A phenylalanine in a helix near the C-terminus is the most distinctive residue of this site on ribosome-binding factor A from an Alphaproteobacteria bacterium. The rest of that helix mixes aliphatic and acidic side chains, and charged residues on nearby strands and another helix extend the surface.

Target sequence: MTRSRGGPPSQRQLRVGEAVRHALVAVLARGEVRDPGLEALGHGTLVTVSEVRMSPDLKHATCFVTPLGGGDATELVRALKRVAPWLRAEVARAVTLKFAPDLHFQPDTSFDDAARLDQLITQVTDGAS

Starting design, a helical minibinder of 74 residues: NRRILRRLRRKLRRLMYSKLSPEERLESMREIFRLARQSGNDEIFDAALPFLRKKFERMGMSDEDFDRFVAENQ

A model of the two together, with the target as the first chain:
Amino acid sequence: MTRSRGGPPSQRQLRVGEAVRHALVAVLARGEVRDPGLEALGHGTLVTVSEVRMSPDLKHATCFVTPLGGGDATELVRALKRVAPWLRAEVARAVTLKFAPDLHFQPDTSFDDAARLDQLITQVTDGAS
Amino acid sequence: NRRILRRLRRKLRRLMYSKLSPEERLESMREIFRLARQSGNDEIFDAALPFLRKKFERMGMSDEDFDRFVAENQ
Repeated sequence: MTRSRGGPPSQRQLRVGEAVRHALVAVLARGEVRDPGLEALGHGTLVTVSEVRMSPDLKHATCFVTPLGGGDATELVRALKRVAPWLRAEVARAVTLKFAPDLHFQPDTSFDDAARLDQLITQVTDGAS
Repeated sequence: NRRILRRLRRKLRRLMYSKLSPEERLESMREIFRLARQSGNDEIFDAALPFLRKKFERMGMSDEDFDRFVAENQ
């Protein structure tokens, strides 16, 4: 067994992060959020929540997001920040934690990296035919 | 070669777009690393490393954790 230096996130942090991620996705999919910025994104108001990183005390959740289909997440993050208290309350109803964590939103730029990698793989795979 | 790359693409897309547990995400990242290396394509491998490092960071893991992951899977 290998012990880390200062510790990767605990199994509990990872499990809670996944529970919050799942709950947040479900809440957003219901379409009940009323925010002018999210509505202005149109049918692109669907949100990919790629990762939720929990603080060690489980009081804070950093939620990495991107708009469905990609693009600039700046307006998406601003909109989610405006409705974060409402989202927190909804997530609290969906998870079995004794308290809901505060939600903090950041853009996830790893989708650009994934798209490039996928494109490279596809070019090599399809180009050989 | 083609089989390796098709599996790599499948694992990548699953990691990005499927609902995976943290354990499943970590296993997928290990598989992506191994498949990218086994592909023999330097451009693909060089693109995979910074992507995986970023995914590790998003999960709350340090650069030291990633360096250990690379060492353990070479």

All structures and binding changes described here came from computational prediction, not from experiment.

The first mutant was L5A+F51L+D65P. The binder's Leu5 had rested on target Val124, its Phe51 on Asp113 and Ala114, and its Asp65 had grazed Ser4 and Pro8. The result was a predicted loss, so the starting design remained the current lead. Ala5 still reached Val124, Leu51 kept its partners and added Ser110, and Pro65 lost touch with the target. The smaller side chains may have packed less fully.

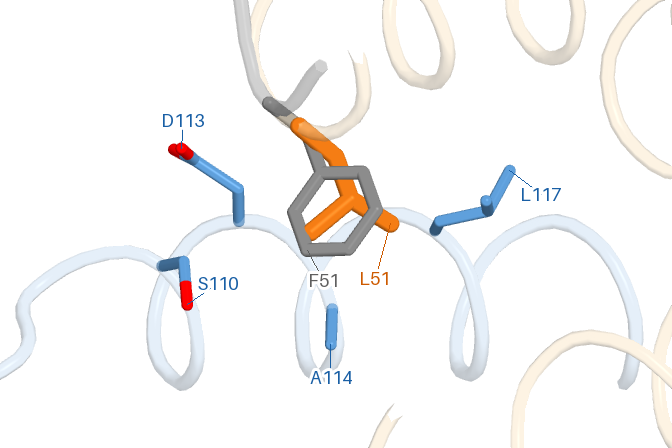
F51L beside target Ser110, Asp113, Ala114 and Leu117, with the old side chain gray, the new one orange and target residues blue. Only one of the repeated predictions is pictured each time, with dashes for its possible hydrogen bonds; some don't hold up in repeat predictions, and the text doesn't count them.

K54V+M61F changed Lys54, which had hydrogen-bonded to target Thr109, touched Ser110 and formed a salt bridge with Asp113, and loop residue Met61, which lay against target Pro9. Predicted binding was about the same, and the lead stayed. Val54 retained only Ser110, while Phe61 covered both Pro8 and Pro9 and binder Lys55 paired with target Glu51. These additions may have offset the lost polar bonds.

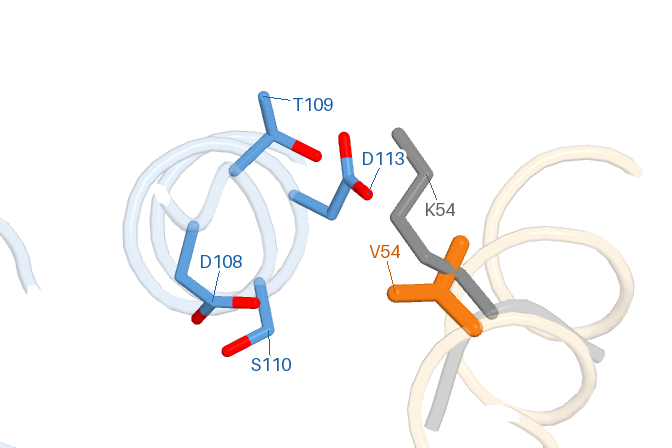
K54V near target Asp108, Thr109, Ser110 and Asp113.

E43D+K54A+M61L altered the same two positions along with Glu43, which had leaned on target Leu120. The modelled interface deteriorated sharply. Asp43 and Ala54 hardly reached their former partners, and Leu61 made no lasting contact. All three positions had loosened, probably with too little to compensate.

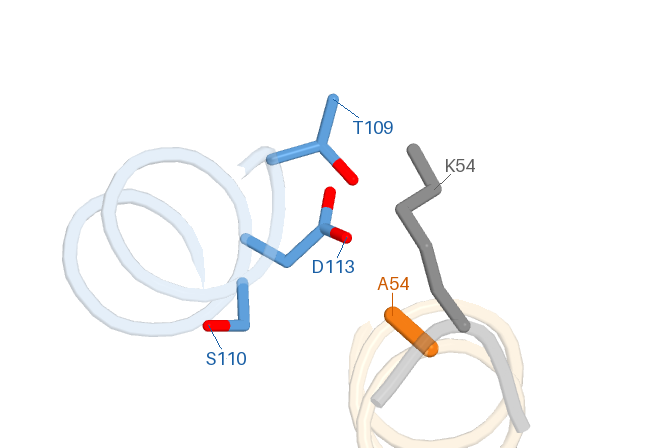
K54A facing target Thr109, Ser110 and Asp113.

Y17R replaced a tyrosine at the end of the binder's first helix that had packed against target Phe111. This substitution was predicted to stabilize the complex, and the mutant became the current lead. Arg17 had no persistent target contact, but the neighboring Ser18 gained a backbone hydrogen bond to target Arg21. The loop may have settled differently, or the extra positive charge may have suited the acidic surface; the contacts did not decide the matter.

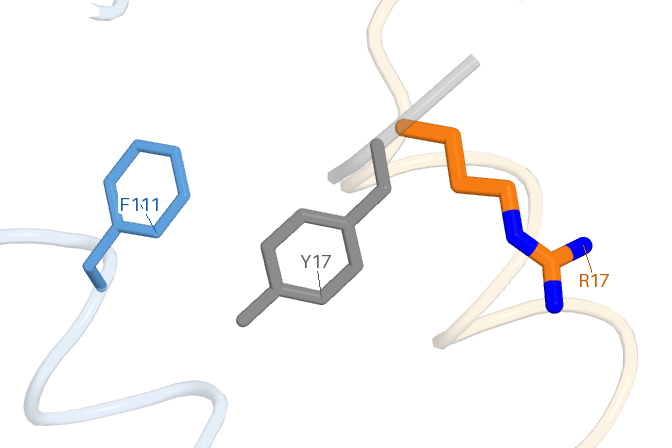
Y17R beside target Phe111.

In R13F+L20M+K54R, Arg13 had formed a salt bridge with target Asp118, Leu20 had brushed Glu18, and Lys54 had bonded to Thr109 and Asp113. This mutant was expected to be a much weaker binder. Arg54 preserved the lysine's bonds, whereas Phe13 and Met20 were out of contact. Losing the charge at 13 was a plausible cause, although binder Arg9 picked up a salt bridge to Asp118 and no substitution was tested alone.

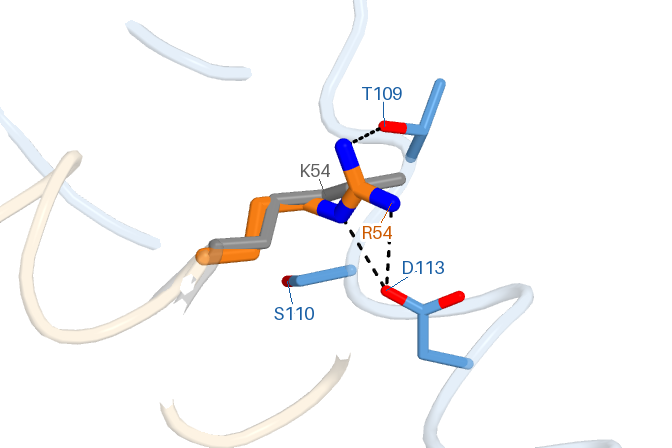
K54R with target Thr109, Ser110 and Asp113.

F51L was then made by itself, removing the third-helix ring that lay over target Asp113 and Ala114. It gave a predicted loss and was dropped. Leucine again touched both residues and Ser110, while binder Ser18 lost its bond to Arg21 and binder Arg9 rearranged. A flat ring probably covered this part of the helix better than a branched chain, since small residues such as alanine leave room for a broad partner.

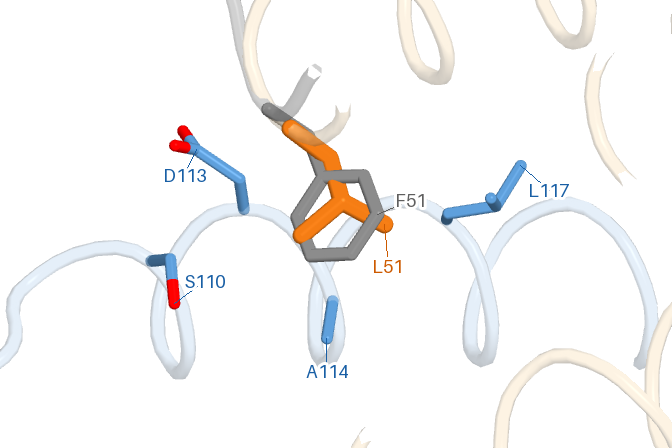
F51L against target Ser110, Asp113, Ala114 and Leu117.

K54H+R58N+R68Q came next. Lys54 had engaged target Thr109, Ser110 and Asp113; Arg58 had packed on Glu51 and Phe64, paired with Asp108 and hydrogen-bonded to Thr109; Arg68 had no regular partner. The modelled interface improved, and all three were carried forward. His54 hydrogen-bonded to Thr109 and Asp113, Asn58 kept the packing and hydrogen-bonded to Asp108, and Gln68 stayed free. Compact polar groups may have fitted here with less cost in flexibility and desolvation than long charged ones, though the credit could not be divided.

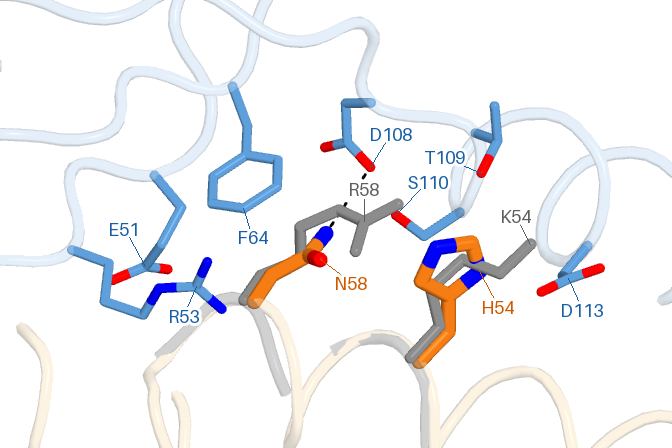
R58N and K54H among target Glu51, Phe64, Asp108, Thr109, Ser110 and Asp113.

S18G+F51L+N58S changed Ser18, backbone-bonded to target Arg21; Phe51, lying over Asp113 and Ala114; and Asn58, bonded to Asp108. A large predicted loss followed. Gly18 kept the backbone bond and Leu51 packed as in earlier mutants, but Ser58 no longer bonded to Asp108. That missing bond and a floppier loop may have added to the cost already seen for F51L.

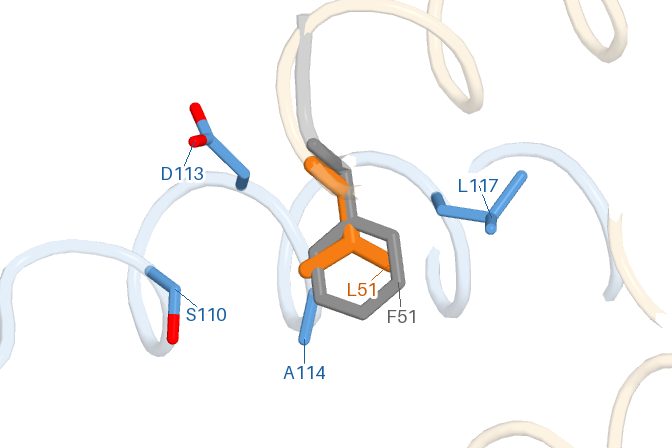
F51L next to target Ser110, Asp113, Ala114 and Leu117.

R25Q substituted a second-helix arginine that had formed salt bridges with target Glu18 and Glu51, despite lying close to the like-charged Arg21. It was predicted to destabilize the complex severely. Gln25 scarcely met either glutamate, and binder Ser18, Pro22 and His54 also lost contacts. The positive charge apparently anchored this region, outweighing any repulsion from Arg21.

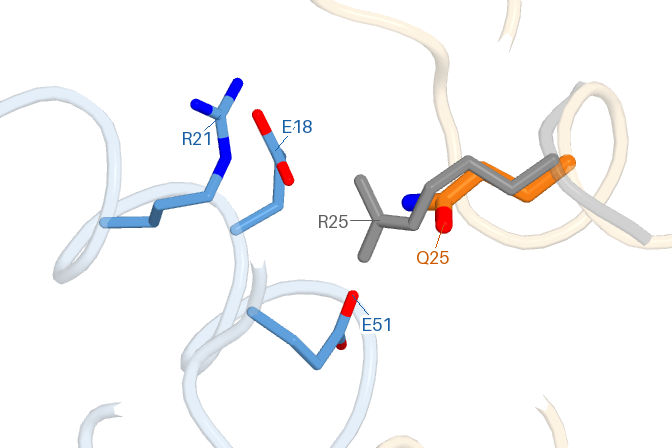
R25Q near target Glu18, Arg21 and Glu51.

In R6E+A47I, Arg6 had only skimmed target Thr125, and Ala47 had sat against Leu117. The modelled interface was essentially no better or worse, and the lead was kept. Glu6 made no stable contact. Ile47 reached Arg116 as well as Leu117, but binder Ala48 came away from Leu117, so the added bulk may merely have redistributed the packing.

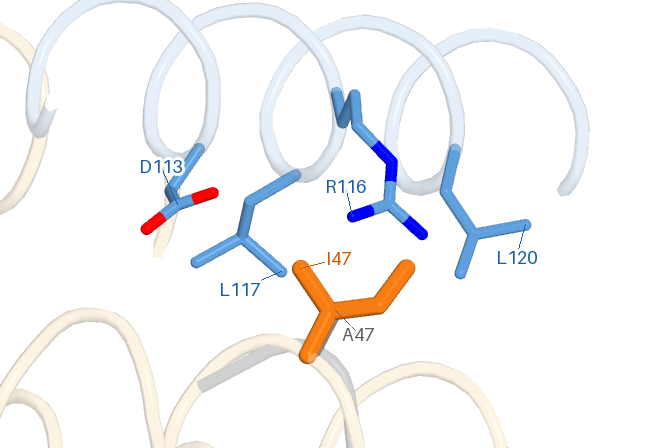
A47I beside target Asp113, Arg116, Leu117 and Leu120.

R9E+L12S+N58Q involved Arg9, which had packed on target Asp118 and Ile121 and hydrogen-bonded to Thr122 and Thr125; Leu12, seated on Ala114, Leu117 and Asp118; and Asn58, the partner of Asp108. The mutant was expected to bind far more weakly. Glu9 brought a negative charge close to Asp118 and lost the threonine bonds, while Ser12 retained only a faint contact with Leu117. Because Gln58 kept the asparagine's contacts, repulsion and lost hydrophobic burial along the first helix were the likelier causes.

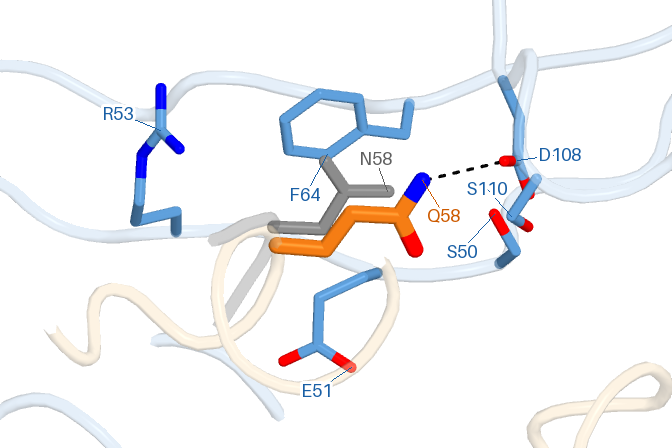
N58Q with target Glu51, Arg53, Phe64 and Asp108.

N58A+G60Y replaced Asn58, with its bond to target Asp108, and Gly60, a loop residue at the fringe of Pro9 and Arg53. The predicted loss was large. Tyr60 packed on Pro8 and Pro9, and Ala58 still touched Glu51 and Phe64 but could not bond to Asp108. Either that loss or strain from replacing a loop glycine could have been responsible.

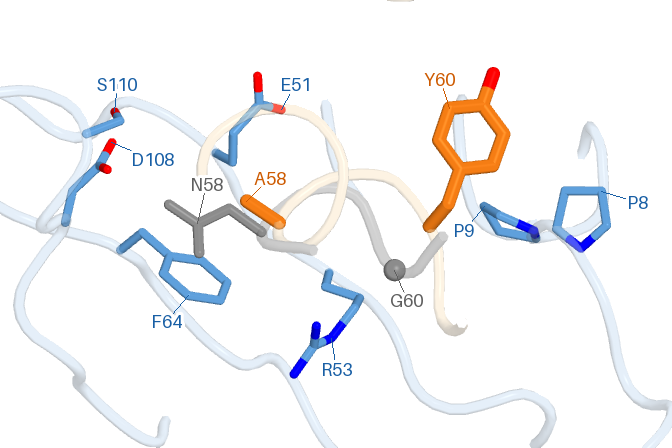
N58A and G60Y near target Pro8, Pro9, Glu51, Phe64 and Asp108.

In S18D+M59N, Ser18 had bonded through the backbone to target Arg21, and Met59 had packed against target Glu51. The modelled interface deteriorated greatly. Asn59 hydrogen-bonded to Glu51, but Asp18 lost contact, and binder Pro22 and Arg25 both let go of target Glu18. An added carboxylate in this acidic neighborhood may have displaced the loop, although the loss of methionine packing could also have mattered.

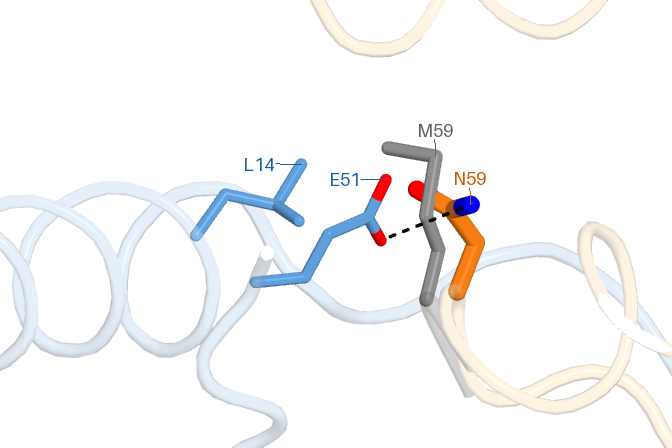
M59N beside target Leu14 and Glu51.

S21N+E57S changed loop residue Ser21, which had no consistent contact, and Glu57, which made a backbone hydrogen bond with target Arg53. This mutant was expected to be a stronger binder and became the current lead. Asn21 lightly touched target Glu18, and Ser57 kept the backbone bond. The contacts explained little, but removing a negative charge may have helped against so acidic a site.

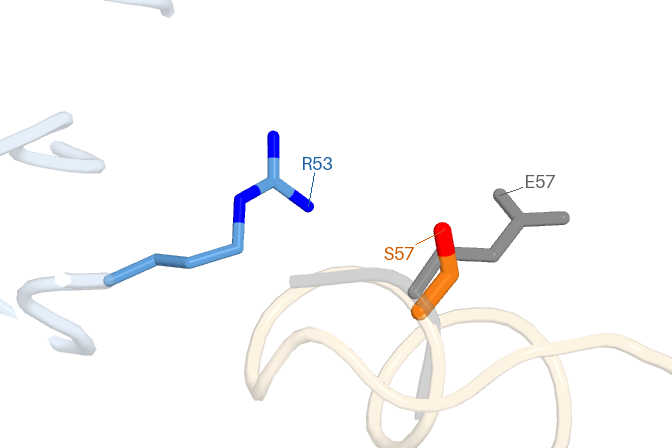
E57S next to target Arg53.

K19D reversed the charge of a loop lysine that had no steady partner on the target. Predicted binding hardly changed, and the substitution was not kept. Asp19 was equally detached, suggesting that this position lay outside the interface.

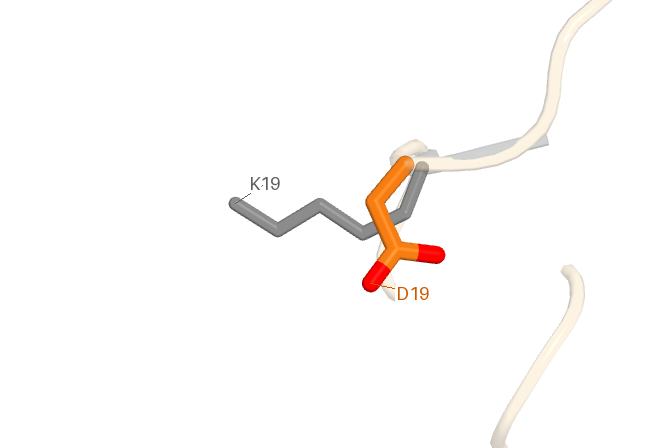
K19D, with no target residue close enough to be drawn.

K19D+E23F combined that substitution with one at second-helix Glu23, which was also clear of the target. The mutant was predicted neither to stabilize nor to destabilize the complex appreciably, so the lead stood. Neither new side chain made contact; the ring presumably had nothing to pack against.

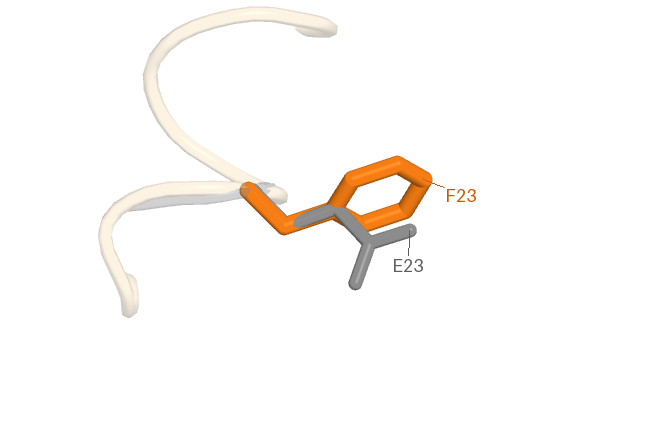
E23F, with no target residue within drawing range.

R17Y+R25K+M61F changed the unpartnered Arg17, the Arg25 that bridged target Glu18 and Glu51, and the Met61 that lay on Pro9. There was no clear predicted gain or loss, and the lead was retained. Lys25 held both salt bridges, consistent with charge being the main requirement there. Tyr17 packed on target Leu68 and Phe111, and Phe61 on Pro8 and Pro9, but binder Ser18 lost its contacts with Arg21 and Ser50. Opposing effects may have cancelled.

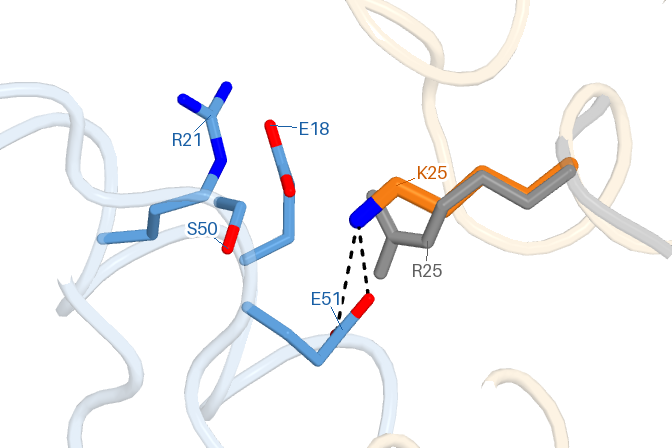
R25K with target Glu18, Arg21, Ser50 and Glu51.

The best design overall carried Y17R+S21N+K54H+E57S+R58N+R68Q. It was expected to be a much stronger binder than the starting design, and its interface was predicted with confidence.

Final sequence: NRRILRRLRRKLRRLMRSKLNPEERLESMREIFRLARQSGNDEIFDAALPFLRHKFSNMGMSDEDFDQFVAENQ

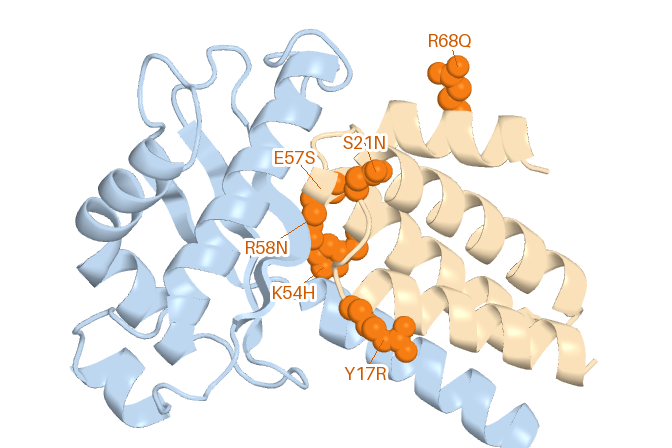
The final complex, with the target pale blue, the binder pale orange and side chains that differ from the start as orange spheres.

The predictions favored hydrophobic coverage of the target's C-terminal helix: binder Leu5, Leu8, Leu12, Met16 and Ile44 lined the face running from Phe111 to Val124, and Phe51 did better than leucine over Asp113 and Ala114. They also favored positive charge opposite the target's acids. The best evidence was at position 25, where arginine or lysine bridged Glu18 and Glu51; support for Arg9 and Arg13 near Asp118 came from combined substitutions. Compact hydrogen-bonding side chains, His54 and Asn58, suited target Asp108, Thr109 and Asp113, although they were only introduced together.

The predictions argued against neutralizing position 25 or shrinking Phe51. Less directly, they disfavored acids at binder positions 9 and 18, serine at 12, and side chains at 58 too short to reach Asp108. Extra contacts alone did not ensure a predicted gain: position 17 did better as an arginine off the target than as a tyrosine on Phe111, and changes at 19 and 23 made little difference.